A phenylalanine on a strand of the Co2+/Mg2+ efflux protein ApaG is the landmark of this site, which also takes in neighbouring strands, a short helix and proline-bearing loops. The binder is a helical minibinder of 68 residues.

Target sequence: MNNVEIISNIIYLENQSDPSLPLHMFSYNIEIENKLDDSIQLLNRHWEITDGNGVMNIVNGKGVVGLQPIIEQNEKFSYSSFCPIPTEFGIMNGWYEMKTSSGMSFKANIPTINLFTPTSKKN

Starting binder: SKEEFIEVIKEILRKLKDKGNEEGIAELFDVLNTKGNVESVIKMAKKLGLEMDYEELEKLAEKGIQLV

Predicted complex (target, then binder):
Amino acid sequence: MNNVEIISNIIYLENQSDPSLPLHMFSYNIEIENKLDDSIQLLNRHWEITDGNGVMNIVNGKGVVGLQPIIEQNEKFSYSSFCPIPTEFGIMNGWYEMKTSSGMSFKANIPTINLFTPTSKKN
Amino acid sequence: SKEEFIEVIKEILRKLKDKGNEEGIAELFDVLNTKGNVESVIKMAKKLGLEMDYEELEKLAEKGIQLV
Repeated sequence: MNNVEIISNIIYLENQSDPSLPLHMFSYNIEIENKLDDSIQLLNRHWEITDGNGVMNIVNGKGVVGLQPIIEQNEKFSYSSFCPIPTEFGIMNGWYEMKTSSGMSFKANIPTINLFTPTSKKN
Repeated sequence: SKEEFIEVIKEILRKLKDKGNEEGIAELFDVLNTKGNVESVIKMAKKLGLEMDYEELEKLAEKGIQLV
């Protein structure tokens, strides 16, 4: 697990959002680096998305952005996607289900992503 | 395009807000995060009885756009 490193970056999309509706649109970028001695394949994603009202939505999906990428030793894979929430803040927690070419399955945990609009972040 | 999908999401939110349908708003965000495609959003909008141009929405759904 500590041999698969995951970094996230989050951007609030002001031009795609409308707080009066409400709609707060975030873009998240994920970078996955394989430091294992074996190649890995990302098979499934799991997200737990909690908004500022305490409402949680569970995502269980195949792959990411339509792919189940194979990441070779010492290689990186990056992708971006979107997360809509109705509140000015939220939290994303999750993991990827991975499989090595040798057949070992494991979960690669994703560091918690805090979703803050520019206004809420200044508090 | 994803931009067209986002505009559809906004139209649905306006209609739900105008009706005071808080449960429908919560359902929309659940569908967006769990399914993330236009087809699932259309199915939900029909279930809620929203008045929309479904012929145009079905054309958008054929593009296979995935948000989340």

All structures and effects on binding here are computed, not measured, and may be mistaken.

At the start, the binder's first helix lies along the target's Gln16, Leu21, Leu23 and Met25. Its second helix covers the target's Pro84 to Pro86 and reaches Ile49 and Asn57, while its C-terminal tail sits by the landmark, Phe82. Each design applies swaps to the binder and is compared with the current lead, initially the starting sequence.

## Design 1: D18E, A26K, T34Q

With D18E, A26K and T34Q together, the modelled interaction is essentially unchanged. Binder positions 18 and 26 have no steady target contact before or after. On the second helix, Thr34 only grazes the target's Ile58, whereas the longer Gln34 hydrogen-bonds to its Asn57. An extra hydrogen bond need not bring a gain, and these swaps are dropped.

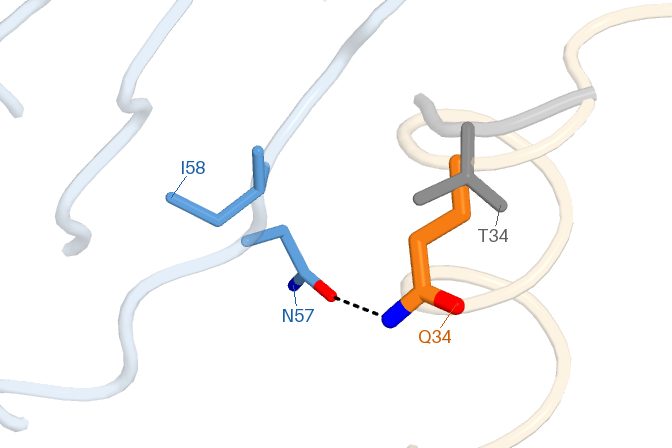
T34Q beside the target's Asn57 and Ile58, with the old side chain gray, the new one orange and target residues blue. Only one of the repeated predictions is pictured each time, with dashes for its possible hydrogen bonds; the text follows the consensus of the predictions, so the two can differ.

## Design 2: I6N, L32I, N33T

I6N, L32I and N33T perform on a par with the current lead in silico. The binder's Asn6 trades packing against the target's Gln16 for a hydrogen bond to its backbone, and Ile32 keeps leucine's contact with the target's Pro84. Thr33 loses asparagine's bond to the Pro84 backbone but still touches the target's Ile49 and Asn57. Gains and losses may cancel; nothing is kept.

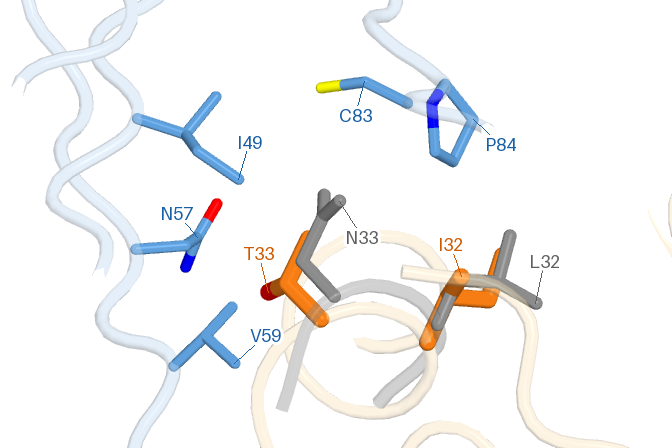
N33T and L32I among the target's Ile49, Asn57, Val59, Cys83 and Pro84.

## Design 3: D30K

D30K is expected to help greatly. On the binder's second helix, Asp30 hydrogen-bonds to the target's Asn57, while Lys30 simply rests against it. The binder's terminal Val68 also gains packing against the target's Ile49 and Val59. Aspartate holds its charge close to the backbone and is costly to shield from water, so removing it may outweigh the lost bond. This design becomes the current lead.

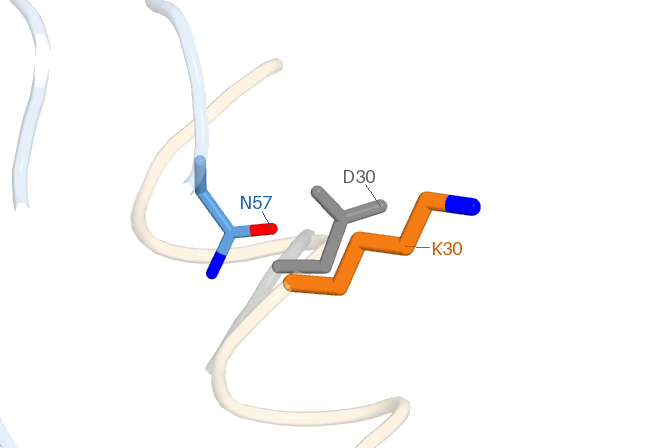
D30K next to the target's Asn57.

## Design 4: F29L

F29L makes the modelled interaction much weaker. The binder's Phe29 reaches from the second helix across the target's Leu23, Pro84, Ile85 and Pro86, and leucine retains only Pro86. Binder Ile9 and Val68 also lose packing. Flat rings sit well against prolines, and a branched side chain probably cannot bridge this patch. Phe29 stays.

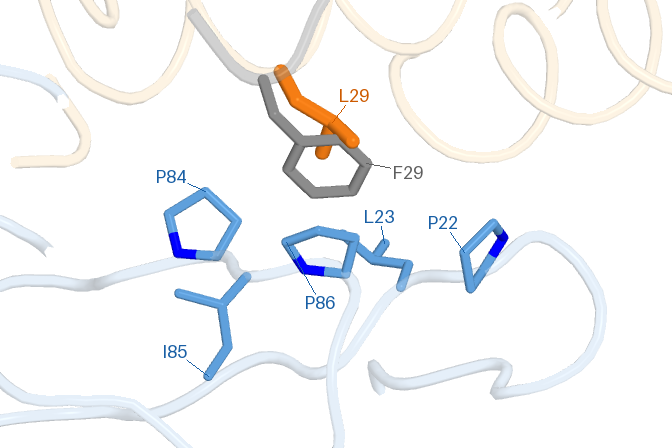
F29L with the target's Pro22, Leu23, Pro84, Ile85 and Pro86.

## Design 5: L13M

L13M is expected to make little difference. Like leucine, methionine at this first-helix position touches the target's Leu21 and Leu23, and it adds Pro22. The binder's Ile9, Arg14 and Lys17 lose some packing, while Asn33 and Leu67 gain some. Either hydrophobic side chain seems to serve, and Leu13 remains.

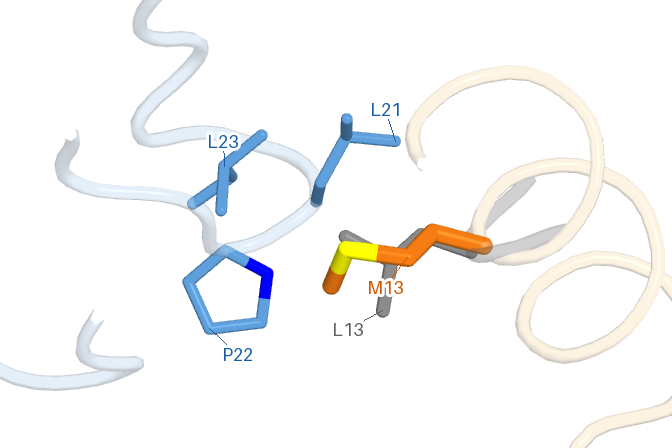
L13M against the target's Leu21, Pro22 and Leu23.

## Design 6: I9L

The I9L design underperforms in silico. The binder's Ile9 touches the target's Leu23, but Leu9 finds no steady partner, and Val68 loses the target's Ile49. Isoleucine branches closer to the backbone, which may suit the first helix's fit here. The Leu23 contact is unlikely to be the whole explanation, since L13M loses it without penalty. Ile9 is retained.

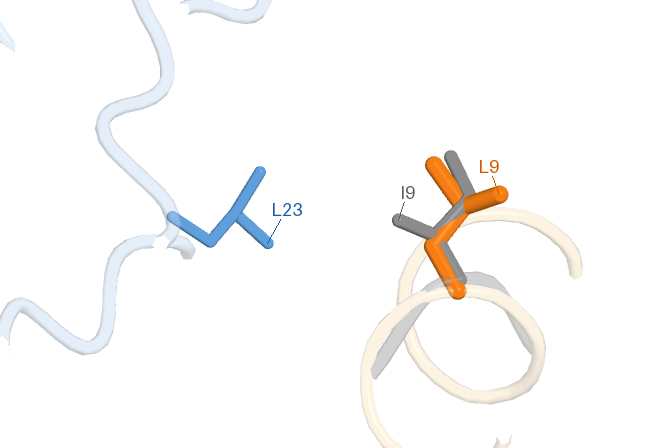
I9L near the target's Leu23.

## Design 7: K17L

K17L is expected to hurt. From the first helix, the binder's Lys17 hydrogen-bonds to the backbone of the target's Ser20 and lies against Ser20 and Leu21. Leucine keeps only Leu21, and binder Val68 loses the target's Ile49 and Val59. This loop's backbone plausibly favors a long hydrogen-bond donor, so lysine stays.

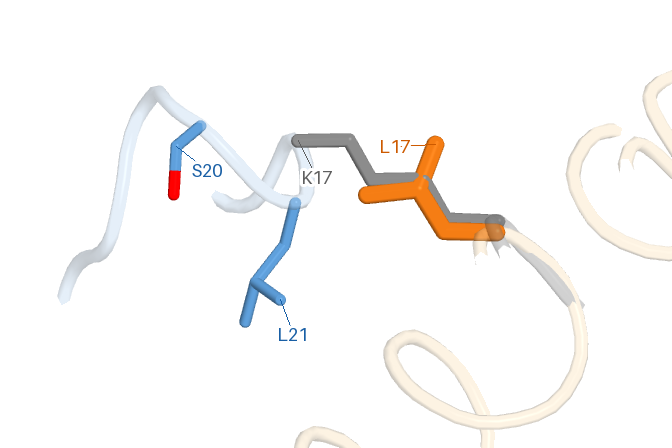
K17L at the target's Ser20 and Leu21.

## Design 8: R14K

After R14K, the modelled interaction holds steady. The binder's Arg14, on the first helix, leans on the target's Leu21, which the shorter lysine hardly reaches. The charge is conserved and the packing appears dispensable. The current lead is unchanged.

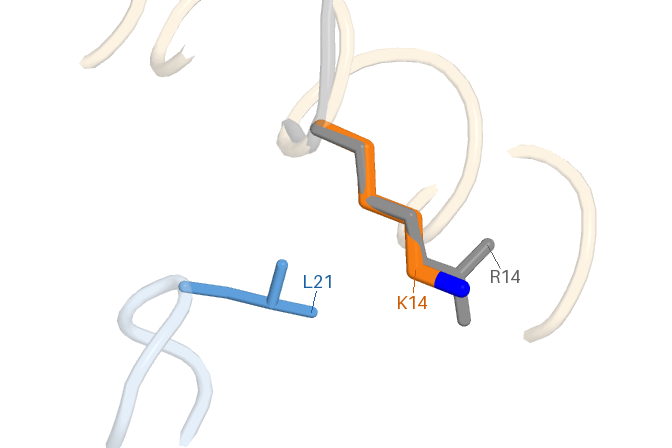
R14K beside the target's Leu21.

## Design 9: F29H, M44V, L67F

Combining F29H, M44V and L67F makes the modelled interaction stronger. The binder's His29 keeps a ring against the target's Leu23 and Pro86, giving up Pro84 and Ile85 but hydrogen-bonding to the backbone of Pro22. Position 44, on the third helix, has no steady target contact either way.

In the binder's tail, Leu67 touches the target's Phe82 and makes backbone bonds to Ser81 and Phe82. The larger Phe67 loses those bonds but spreads across Met25, Phe82 and Pro84. Binder Val68 takes over the backbone pairing with Phe82 and adds the target's Cys83. Either new ring could account for the gain, and neither is tested alone. All three swaps enter the current lead.

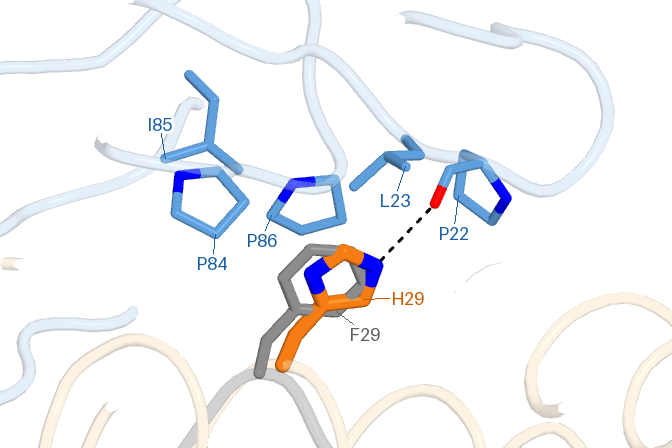
F29H with the target's Pro22, Leu23, Pro84, Ile85 and Pro86.

## Design 10: H29F, N33A, K35E

Together, H29F, N33A and K35E underperform by a wide margin in silico. The binder's Phe29 regains the target's Pro84 and Ile85 but cannot bond to Pro22. Ala33 loses asparagine's bond to the Pro84 backbone and only brushes the target's Ile49 and Asn57. Position 35 stays clear of the target, while binder Val68 loses its hold on the target's Arg45 and Ile49. Alanine may leave a gap, though the blame cannot be apportioned. All three are discarded.

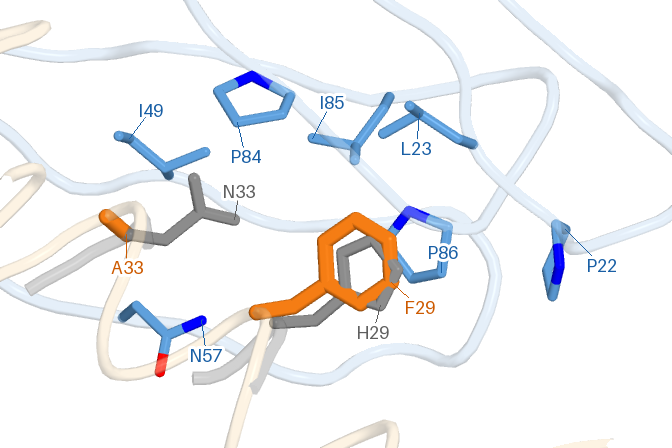
H29F and N33A among the target's Pro22, Leu23, Ile49, Asn57 and Pro84 to Pro86.

## Design 11: E7A

E7A is expected neither to help nor to hurt. Although it sits between interface residues on the binder's first helix, position 7 makes no steady target contact as glutamate or alanine. Glu7 stays.

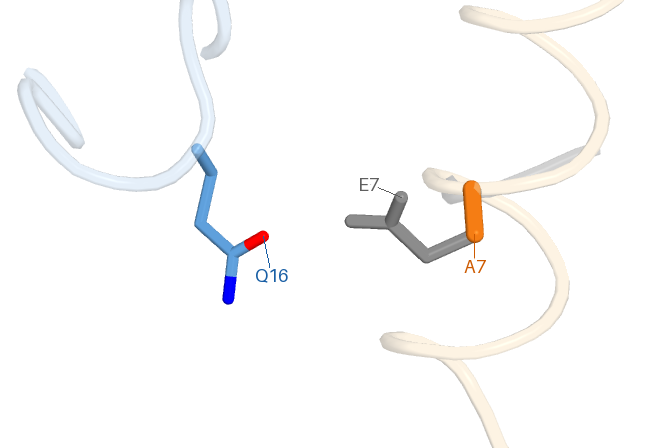
E7A near the target's Gln16.

## Design 12: R14W

R14W roughly matches the current lead in silico. Despite its large ring, tryptophan only skims the target's Leu21, where the binder's arginine makes firmer contact. Hydrophobic bulk apparently offers little without a surface to cover, and the swap is not adopted.

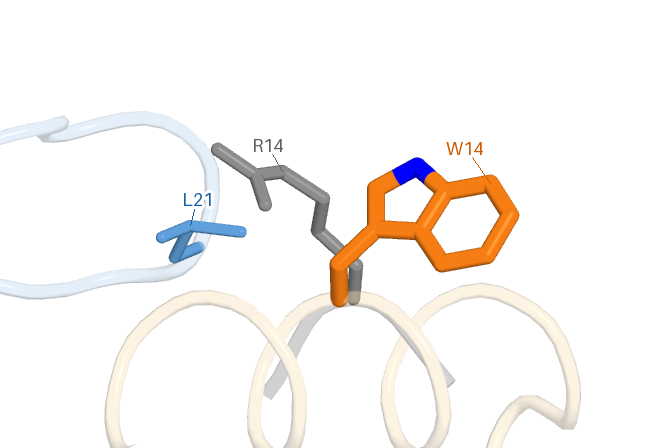
R14W beside the target's Leu21.

## Design 13: N33L

N33L leaves the modelled interaction about as strong as before. The binder's Leu33 still meets the target's Ile49 and Asn57, and replaces the hydrogen bond to Pro84 with packing against it. Filling this space may matter more than polarity, as the threonine in design 2 also suggests. Asn33 is kept.

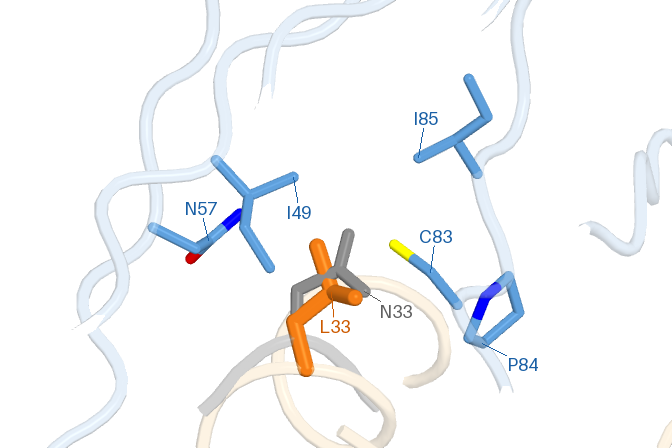
N33L among the target's Ile49, Asn57, Cys83, Pro84 and Ile85.

## Design 14: K30A

K30A has no appreciable effect in silico. In the current lead, the binder's Lys30 only grazes the target's Asn57, and alanine does the same. This suggests that the predicted gain from D30K comes from removing aspartate more than from adding a positive charge. Lys30 remains.

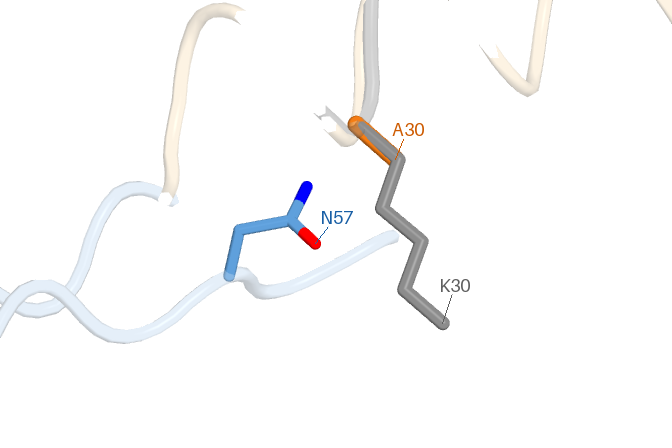
K30A next to the target's Asn57.

## Design 15: V68R

V68R is expected to hurt badly. The binder's Val68 nestles against the target's Ile49, Val59 and Cys83, while its backbone bonds to Arg45, Trp47 and Phe82. Arginine keeps Ile49, Cys83 and Arg45 and adds Tyr28 and Ser81, but loses Val59 and the bonds to Trp47 and Phe82. Binder Asn33 also loses Ile49. A long, charged side chain probably fits this hydrophobic recess poorly and displaces the tail, so valine stays.

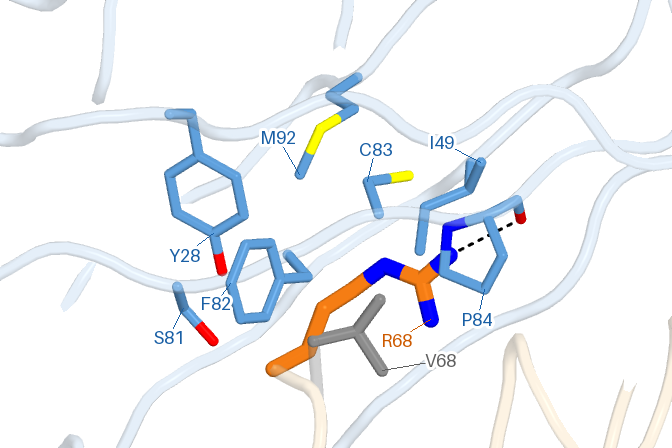
V68R among the target's Tyr28, Ile49, Ser81 to Pro84 and Met92.

## Design 16: R14M

With R14M, the modelled interaction scarcely changes. The binder's methionine makes only glancing contact with the target's Leu21, less than arginine does. Charged, aromatic and flexible nonpolar side chains thus all seem acceptable here, and Arg14 carries on.

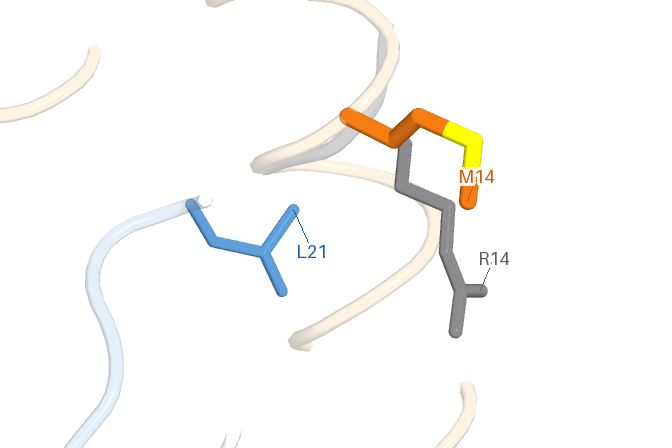
R14M beside the target's Leu21.

## Design 17: K2A, H29F, K30D

K2A, H29F and K30D together make the modelled interaction weaker. The binder's Ala2 touches the target's Phe82, as lysine does. Phe29 again exchanges the bond to the target's Pro22 for packing on Pro84 and Ile85, and Asp30 restores the bond to its Asn57. The result fits a cost for aspartate, a preference for histidine, or both, but isolates neither. The swaps are set aside.

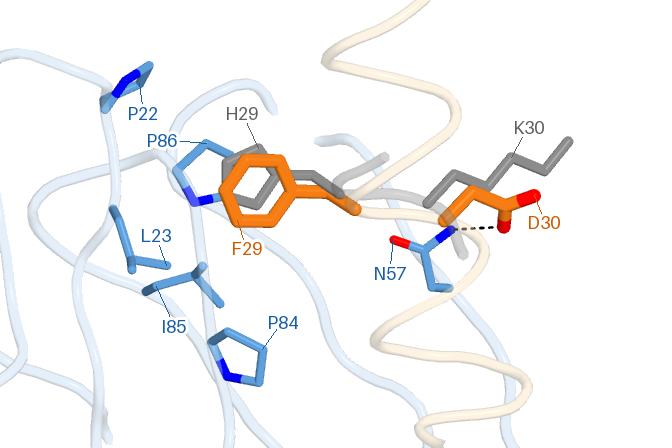
H29F and K30D with the target's Pro22, Leu23, Asn57 and Pro84 to Pro86.

## What the target wants

The best overall is design 9, carrying F29H, D30K, M44V and L67F. It far outperforms the starting binder in silico, and its interface is predicted with confidence.

Final binder: SKEEFIEVIKEILRKLKDKGNEEGIAELHKVLNTKGNVESVIKVAKKLGLEMDYEELEKLAEKGIQFV

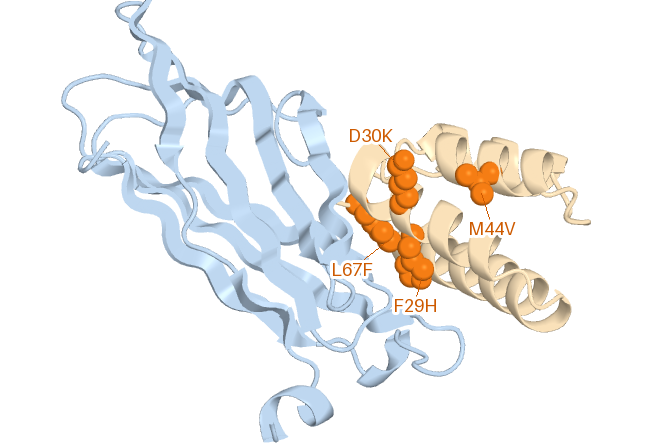
The final complex, with the target pale blue, the binder pale orange and side chains that differ from the start as orange spheres.

The predictions favor a compact hydrophobic residue at binder position 68, with valine against the target's Ile49, Val59 and Cys83 and its backbone bonded to the nearby strands. They favor a ring at 29 to span the target's Leu23 and Pro86. Histidine there and phenylalanine at 67, over the target's Met25, Phe82 and Pro84, are supported only as part of a combination.

Along the target's Ser20 to Leu23, the modelled interface prefers isoleucine at binder position 9, leucine or methionine at 13, and lysine at 17. Position 33 accepts a medium-sized side chain, polar or nonpolar, while 7 and 14 tolerate the alternatives tried. The predictions argue against aspartate at 30, leucine at 9, 17 or 29, and arginine at 68, and more tentatively against alanine at 33.